# Recognition of a Cro/CI family regulator by a nanobody

A protein surface that mixes hydrophobic and charged side chains poses a double problem: a partner must shield the first from water without leaving the second buried and unpaired. Here that surface belongs to a Cro/CI family transcriptional regulator from Comamonadaceae, and the partner is a nanobody.

Target sequence: MKHEKIISDLGGVSEVARLCEVTPQAVSQWTGVNPENGEKREIPKARLMYLKAIRPDVFATTTASIDAEKAAA

Starting nanobody: QVQLQESGGGLVQAGGSLRLSCKASGITSRYDVTTWYRQAPGKERELVALIDVNGATFTVDSVKGRFTISRDNVQNTVYLEMNNLKPEDTAVYYCNAQRPRSLPSYWGQGTQVTVSS

Predicted complex (target, then binder):
């Protein structure tokens, strides 16, 4: 699952920044590609677990959407 | 009036143990996600451990196997049990309580943990 979609489902960069009490610039660094090594950036695991805990409704919906996509074959 | 009060910090030698407490008043902690953070001098505050409303827990890799978070619903208190402490664990430890899908969150004042070598 793409972490950009998780951020969008939570309400975007500004809302995730508010939830985690970090800057929007910090949240923006959780997406895209790291130019130094070419690896895809992700939400830090600790922040992801916190977001799952405080917004379980968003993560439950995202999981259900993924399951529905797999069933389309 | 919601208040979180941390206690149990202090000075301990490396290899020692401490148990931090986050006692809540004005809220019932079993309905909140309680998170322990720490902040060492000159560093950003970092999440250390959390316990969600279902009692599921998470600890960061640097303290996995050494720190345990738990909740006592009768005492309205969340604990951070810290074992095998290391000098790099030295920080001010804060608890935060966040009711899911609700505002605001609440912070304690912090408790100092100092681990000497």

Numbering is sequential along each chain and follows no antibody scheme. All structures and effects on binding come from computation, not experiment. Each candidate carries mutations in the nanobody and is compared with the incumbent, the best design so far.

## CDR2 and its neighbours

The predicted effect of T35Y/F58L on binding is strongly negative. In the starting design, binder Thr35 grazes target Tyr50, while binder Phe58 rests on target Lys45, Ala46 and Met49. The candidate cannot be placed reliably, so crowding by the larger tyrosine is only a conjecture.

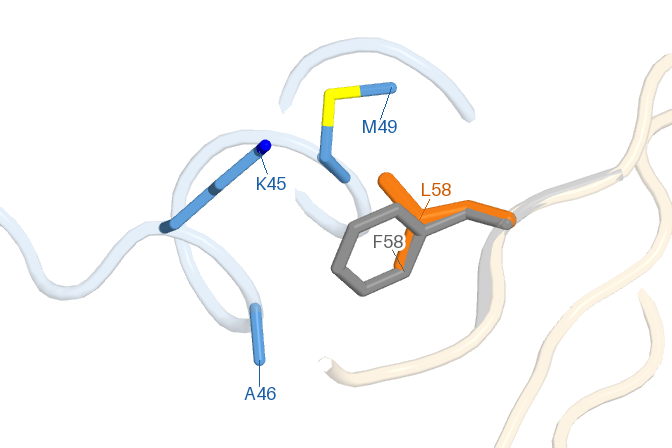
F58L overlaid on the earlier pose near target Lys45, Ala46 and Met49, with the old side chain gray, the new orange and target residues blue. Each close-up shows one of several predicted models, with close polar atoms joined by dashes; only those that persist from model to model count as bonds in the text.

Judged against the incumbent, the computed effect of L50E/F58H/R101S is a large reduction in binding. No dependable complex emerges. Binder Leu50 lies against target Met49 and Tyr50, where a glutamate would probably lose hydration without finding a compensating charge.

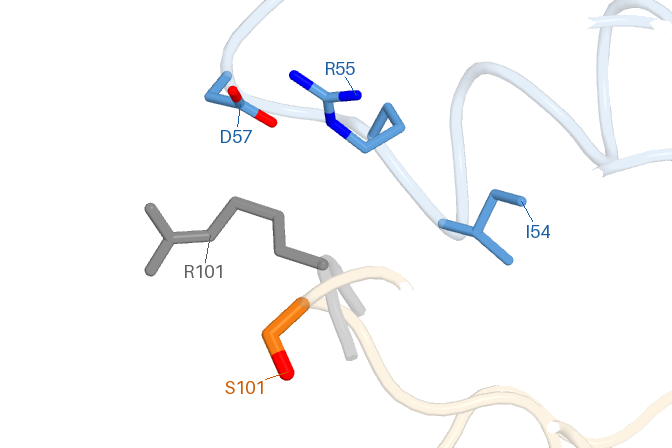
R101S overlaid near target Ile54, Arg55 and Asp57.

Against the target, F58G/P100V/R101N makes for a worse binder in the model. In CDR3, Val100 touches target Pro56 instead of Ile54, and Asn101 keeps the backbone hydrogen bond to target Ile54, bonding also to Arg55 but leaving Asp57. Binder Gly58 hardly reaches target Met49, so lost hydrophobic cover is a plausible cost.

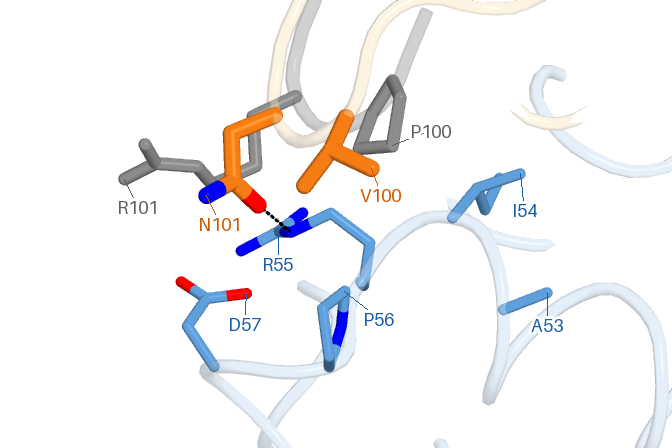
R101N and P100V near target Ile54, Arg55, Pro56 and Asp57.

Following V33I/F58W/Q98I/P100F, predicted binding is sharply reduced. The incumbent's Val33, Gln98 and Pro100 all converge on target Ile54. Bulkier hydrophobic groups may overfill that space, although the candidate's arrangement is too uncertain to tell.

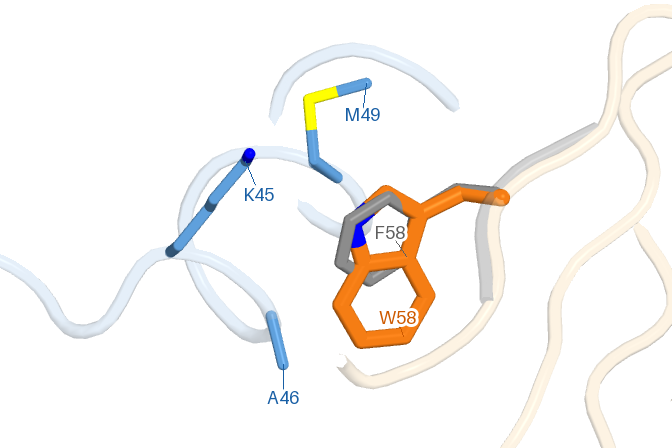
F58W overlaid near target Lys45, Ala46 and Met49.

When L50I/P100E/L103I modifies the binder, its expected affinity falls steeply. The mutations alter contacts with target Met49, Tyr50, Ile54 and Arg18, and leave no trustworthy model. Isoleucine branches closer to the backbone than leucine and may fit differently, while glutamate brings charge to a nonpolar contact.

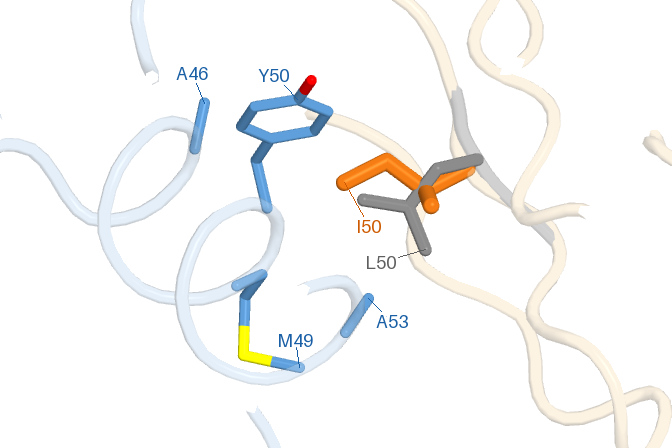
L50I overlaid near target Ala46, Met49, Tyr50 and Ala53.

## CDR3 between target Leu19 and Pro56

The L50F/Q98R/S102R variant is predicted to enhance affinity, and it becomes the incumbent. Where binder Gln98 only touched target Ile54, Arg98 also forms a salt bridge with Glu21, hydrogen bonds to Tyr50 and the Leu19 backbone, and lies along Leu19. Arginine's hydrocarbon stem and charged tip seem well matched to this mixed surface.

Binder Phe50 adds target Ala53 to its contacts and may share the credit, whereas Arg102 finds no lasting partner. These gains accompany the loss of binder Trp107's hydrogen bond to target Glu21.

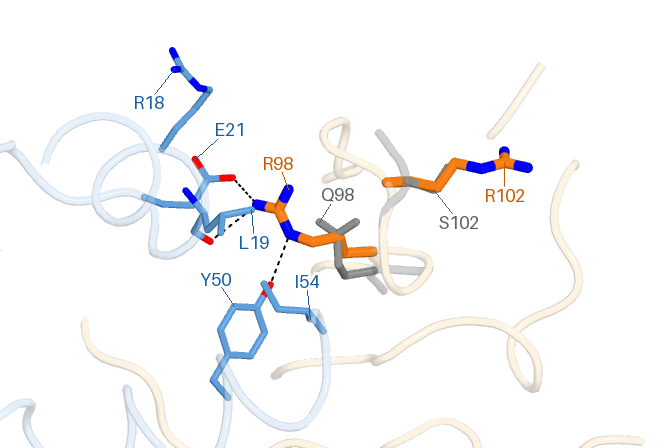
Q98R and S102R with target Arg18, Leu19, Glu21, Tyr50 and Ile54.

The modelled effect of D52N/P100L/R101N/L103M on binding is negative. Binder Asn52 and Leu100 gain contact with target Ala53 and Pro56, respectively. However, binder Asn101 gives up target Asp57 and Met103 nearly loses target Arg18, which may outweigh those gains.

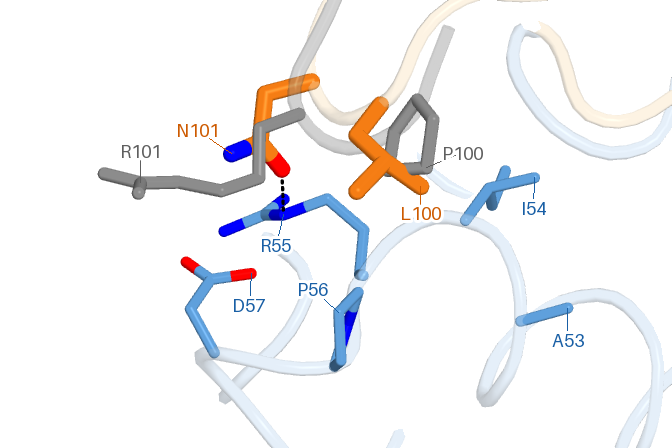
R101N and P100L near target Ala53, Ile54, Pro56 and Asp57.

Relative to the incumbent, the predicted effect of F58Y/P100V is about neutral, and neither mutation is kept. Binder Tyr58 covers target Ala46 and Met49 as phenylalanine does, with no evident role for its hydroxyl. Binder Val100 again trades target Ile54 for Pro56, and Leu103 picks up target Leu19.

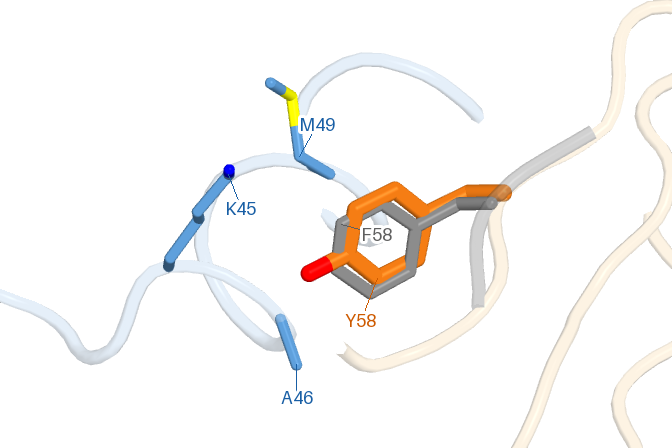
F58Y beside target Lys45, Ala46 and Met49.

D32S/P100V makes for a better binder by computation, and both mutations are carried forward. Binder Val100 and Leu103 make the same new contacts as in the preceding candidate, while neither Asp32 nor Ser32 steadily engages the target. The contacts therefore do not explain why this pair fares better.

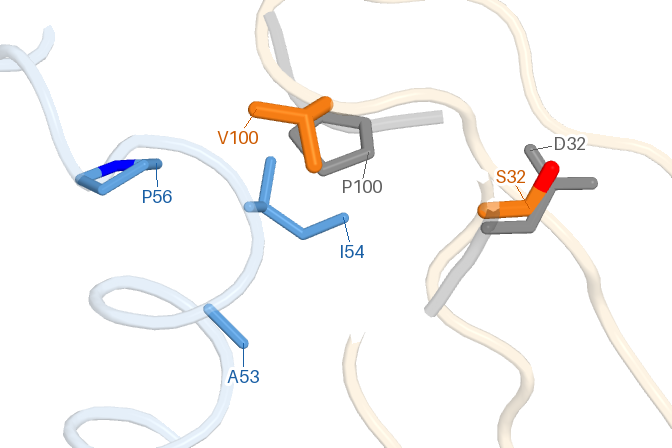
P100V and D32S with target Ala53, Ile54 and Pro56.

Following F58D/R98Y/R101K, modelled binding is greatly reduced, with no reliable docking arrangement. The incumbent's Arg98 and Arg101 form salt bridges with target Glu21 and Asp57. Tyrosine cannot supply the first, lysine may not reproduce the geometry of the second, and binder Asp58 brings charge to a largely nonpolar patch.

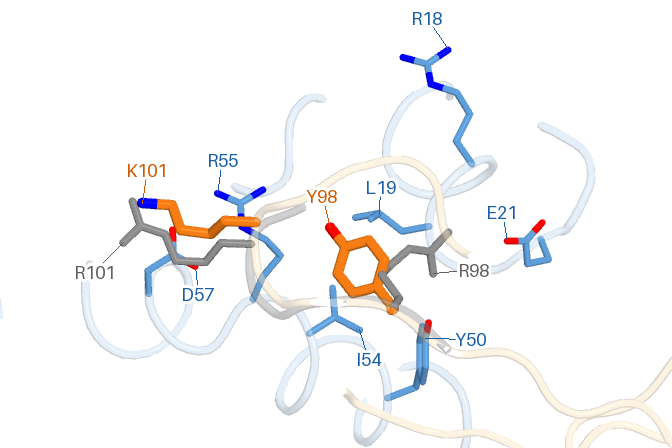
R98Y and R101K overlaid near target Glu21, Tyr50, Ile54 and Asp57.

With R98V/V100W/L103Y/S105H, predicted affinity falls heavily. Binder Val98 retains only target Ile54, Trp100 moves to target Ala68 and Ala72, and Arg101 loses its backbone bond to target Ile54. Binder Tyr103 and His105 make new hydrogen bonds around target Arg18, but these apparently cannot replace the original network.

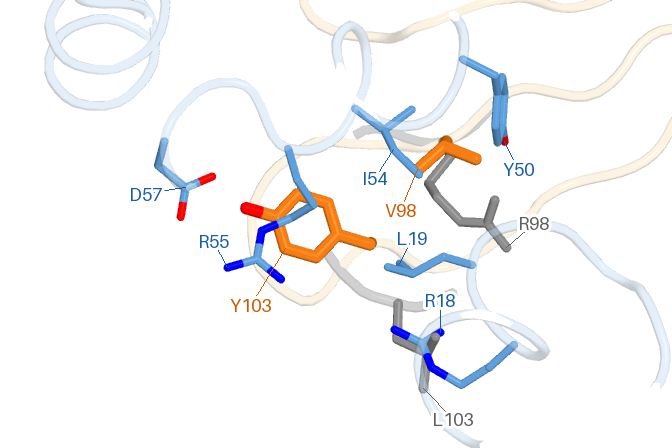
L103Y and R98V near target Arg18, Leu19, Ile54 and Arg55, with the old binder laid onto the new pose.

The F50I/D52Q/V100Q/L103H variant is expected to reduce affinity severely. It removes the aromatic ring over target Met49 and Tyr50 and puts polar groups where the binder meets target Pro56 and Leu19. Poorer hydrophobic matching is a reasonable inference, though the complex cannot be modelled with confidence.

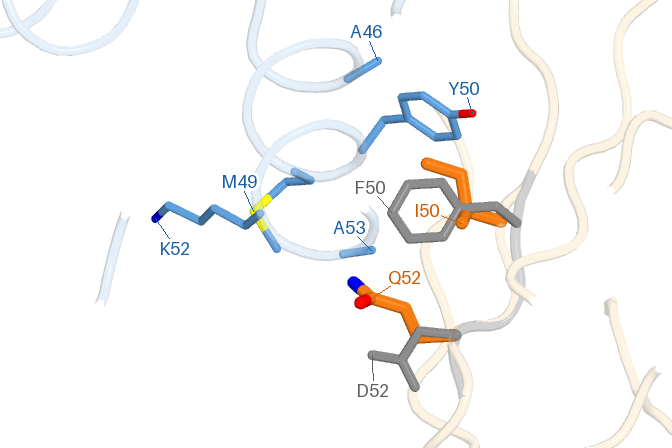
F50I and D52Q overlaid near target Met49, Tyr50 and Ala53.

The computed effect of R98W/L103W on binding is strongly negative, and the binder's position becomes uncertain. Both original side chains touch target Leu19, where two rigid indoles may compete for room. Tryptophan also lacks the charge that pairs with target Glu21.

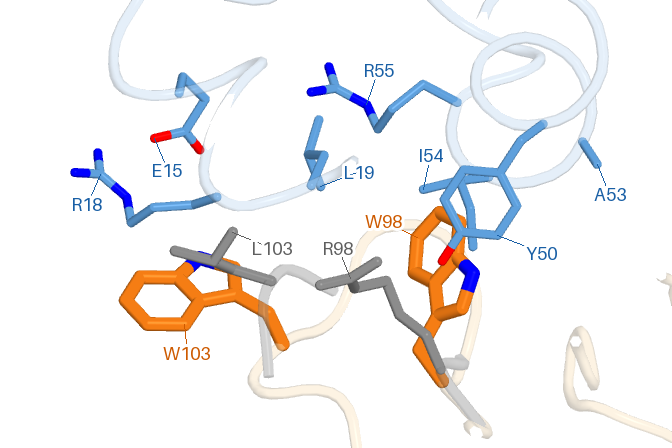
R98W and L103W overlaid near target Arg18, Leu19, Tyr50 and Ile54.

## CDR1, CDR2 and the charged contacts of CDR3

Judged against the incumbent, the predicted effect of S29L/R30S/A56N/F58L is an improvement, and all four mutations are retained. Binder positions 29, 30 and 56 make no persistent target contact before or after. Binder Leu58 keeps target Ala46 and Met49 but lets go of Lys45, so the contacts leave the gain unexplained. Leucine's acceptance here points to T35Y as the first candidate's likelier problem, although the backgrounds differ.

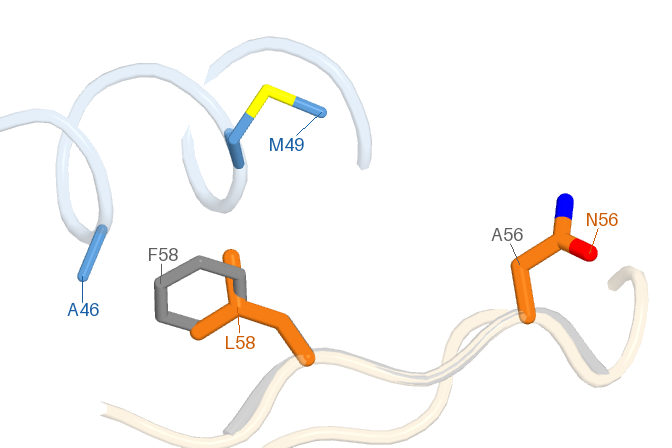
F58L and A56N with target Ala46 and Met49, the old binder laid onto the new pose.

F50L/R101L makes for a much worse binder in the prediction. Binder Leu50 still meets target Met49 and Tyr50, and Leu101 preserves the backbone bond to target Ile54, but the salt bridge to Asp57 disappears. Binder Arg98 also loses its bond to the target Arg18 backbone. Charge pairing seems to matter, though the smaller side chain at 50 may contribute.

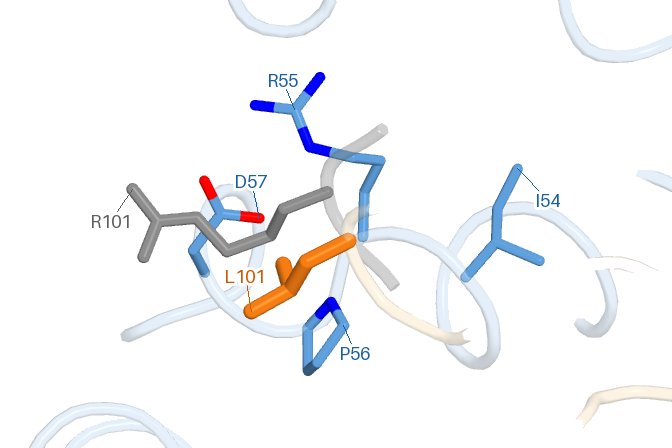
R101L beside target Ile54, Arg55, Pro56 and Asp57.

Following F50L/N54L/R101S, expected binding is greatly reduced. Binder Ser101 loses both target Ile54 and Asp57, and Leu50 slips off target Met49; binder position 54 remains without a steady contact. Binder Arg98 now lies close to target Arg18, which suggests repulsion in a shifted interface.

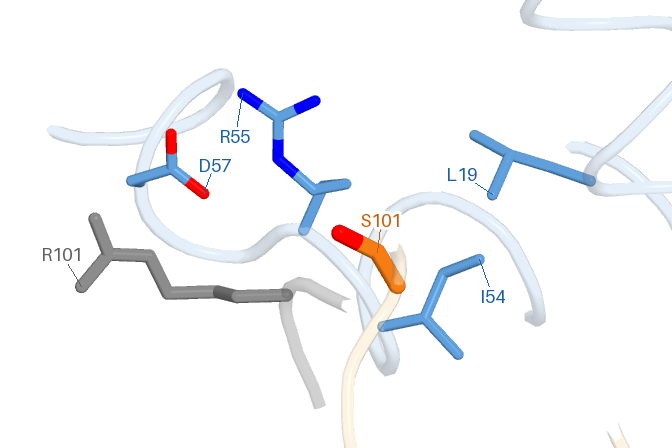
R101S with target Leu19, Ile54, Arg55 and Asp57.

When Y31N/V33P/L58F modifies the binder, its computed affinity drops sharply. Binder Val33 spans target Tyr50, Ala53 and Ile54, whereas Pro33 reaches only Ile54. Since binder position 31 has no stable contact and Phe58 served earlier incumbents, proline is the leading suspect.

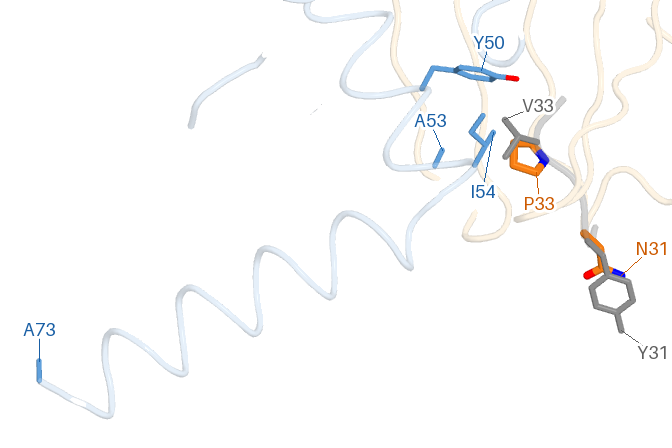
V33P and Y31N with target Tyr50, Ala53 and Ile54.

The Y31N/R98E/R101N variant is predicted to reduce affinity greatly and yields no credible complex. It removes both arginines that bridge to target Glu21 and Asp57, and binder Glu98 would presumably repel Glu21.

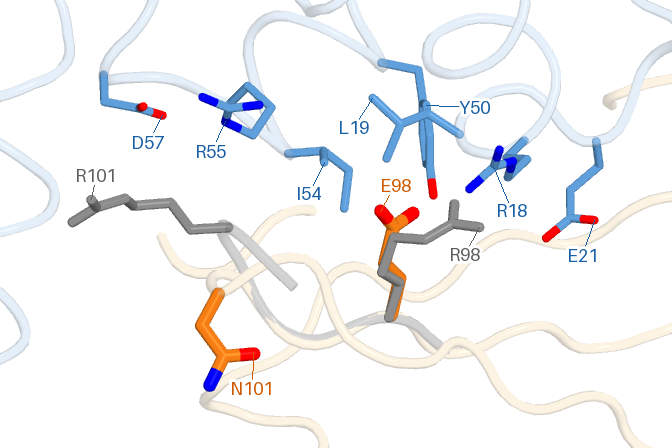
R98E and R101N overlaid near target Glu21, Tyr50, Ile54 and Asp57.

## The assembled interface

The best design carries S29L/R30S/D32S/L50F/A56N/F58L/Q98R/P100V/S102R. Its interface is confidently modelled, and it is predicted to bind far better than the starting nanobody.

Final sequence: QVQLQESGGGLVQAGGSLRLSCKASGITLSYSVTTWYRQAPGKERELVAFIDVNGNTLTVDSVKGRFTISRDNVQNTVYLEMNNLKPEDTAVYYCNARRVRRLPSYWGQGTQVTVSS

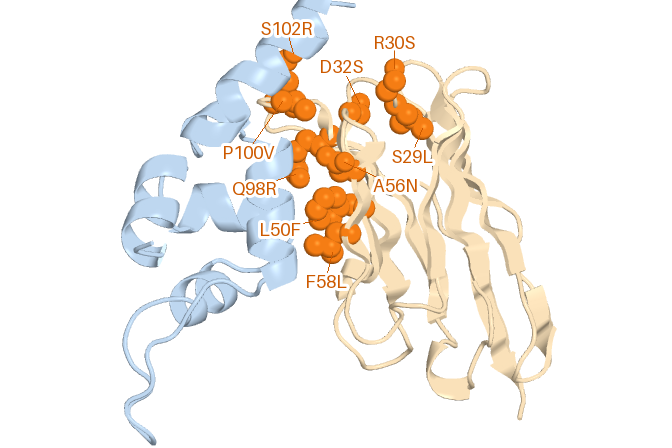
The whole final complex, target pale blue and binder pale orange, with side chains that differ from the start as orange spheres.

The predictions favor arginine at binder positions 98 and 101. The first joins target Glu21, Tyr50 and the backbone of Arg18 and Leu19. The second pairs with target Asp57 while its backbone bonds to Ile54. The binder's Ser105 and framework residues Tyr37, Arg45 and Trp107 complete the surroundings of target Glu21.

The nonpolar surface appears to want closely fitted hydrophobic groups: binder Val33 against target Tyr50, Ala53 and Ile54, Phe50 over Met49 and Tyr50, Val100 on Pro56, and Leu103 beside Arg18 and Leu19. Binder position 58, facing target Ala46 and Met49, accommodates leucine, phenylalanine or tyrosine.

The models disfavor replacing either arginine, placing acids on the hydrophobic contacts, putting proline at 33 or glycine at 58, and crowding CDR3 with large aromatics. Every candidate combines mutations, so these preferences are inferences from the overall pattern.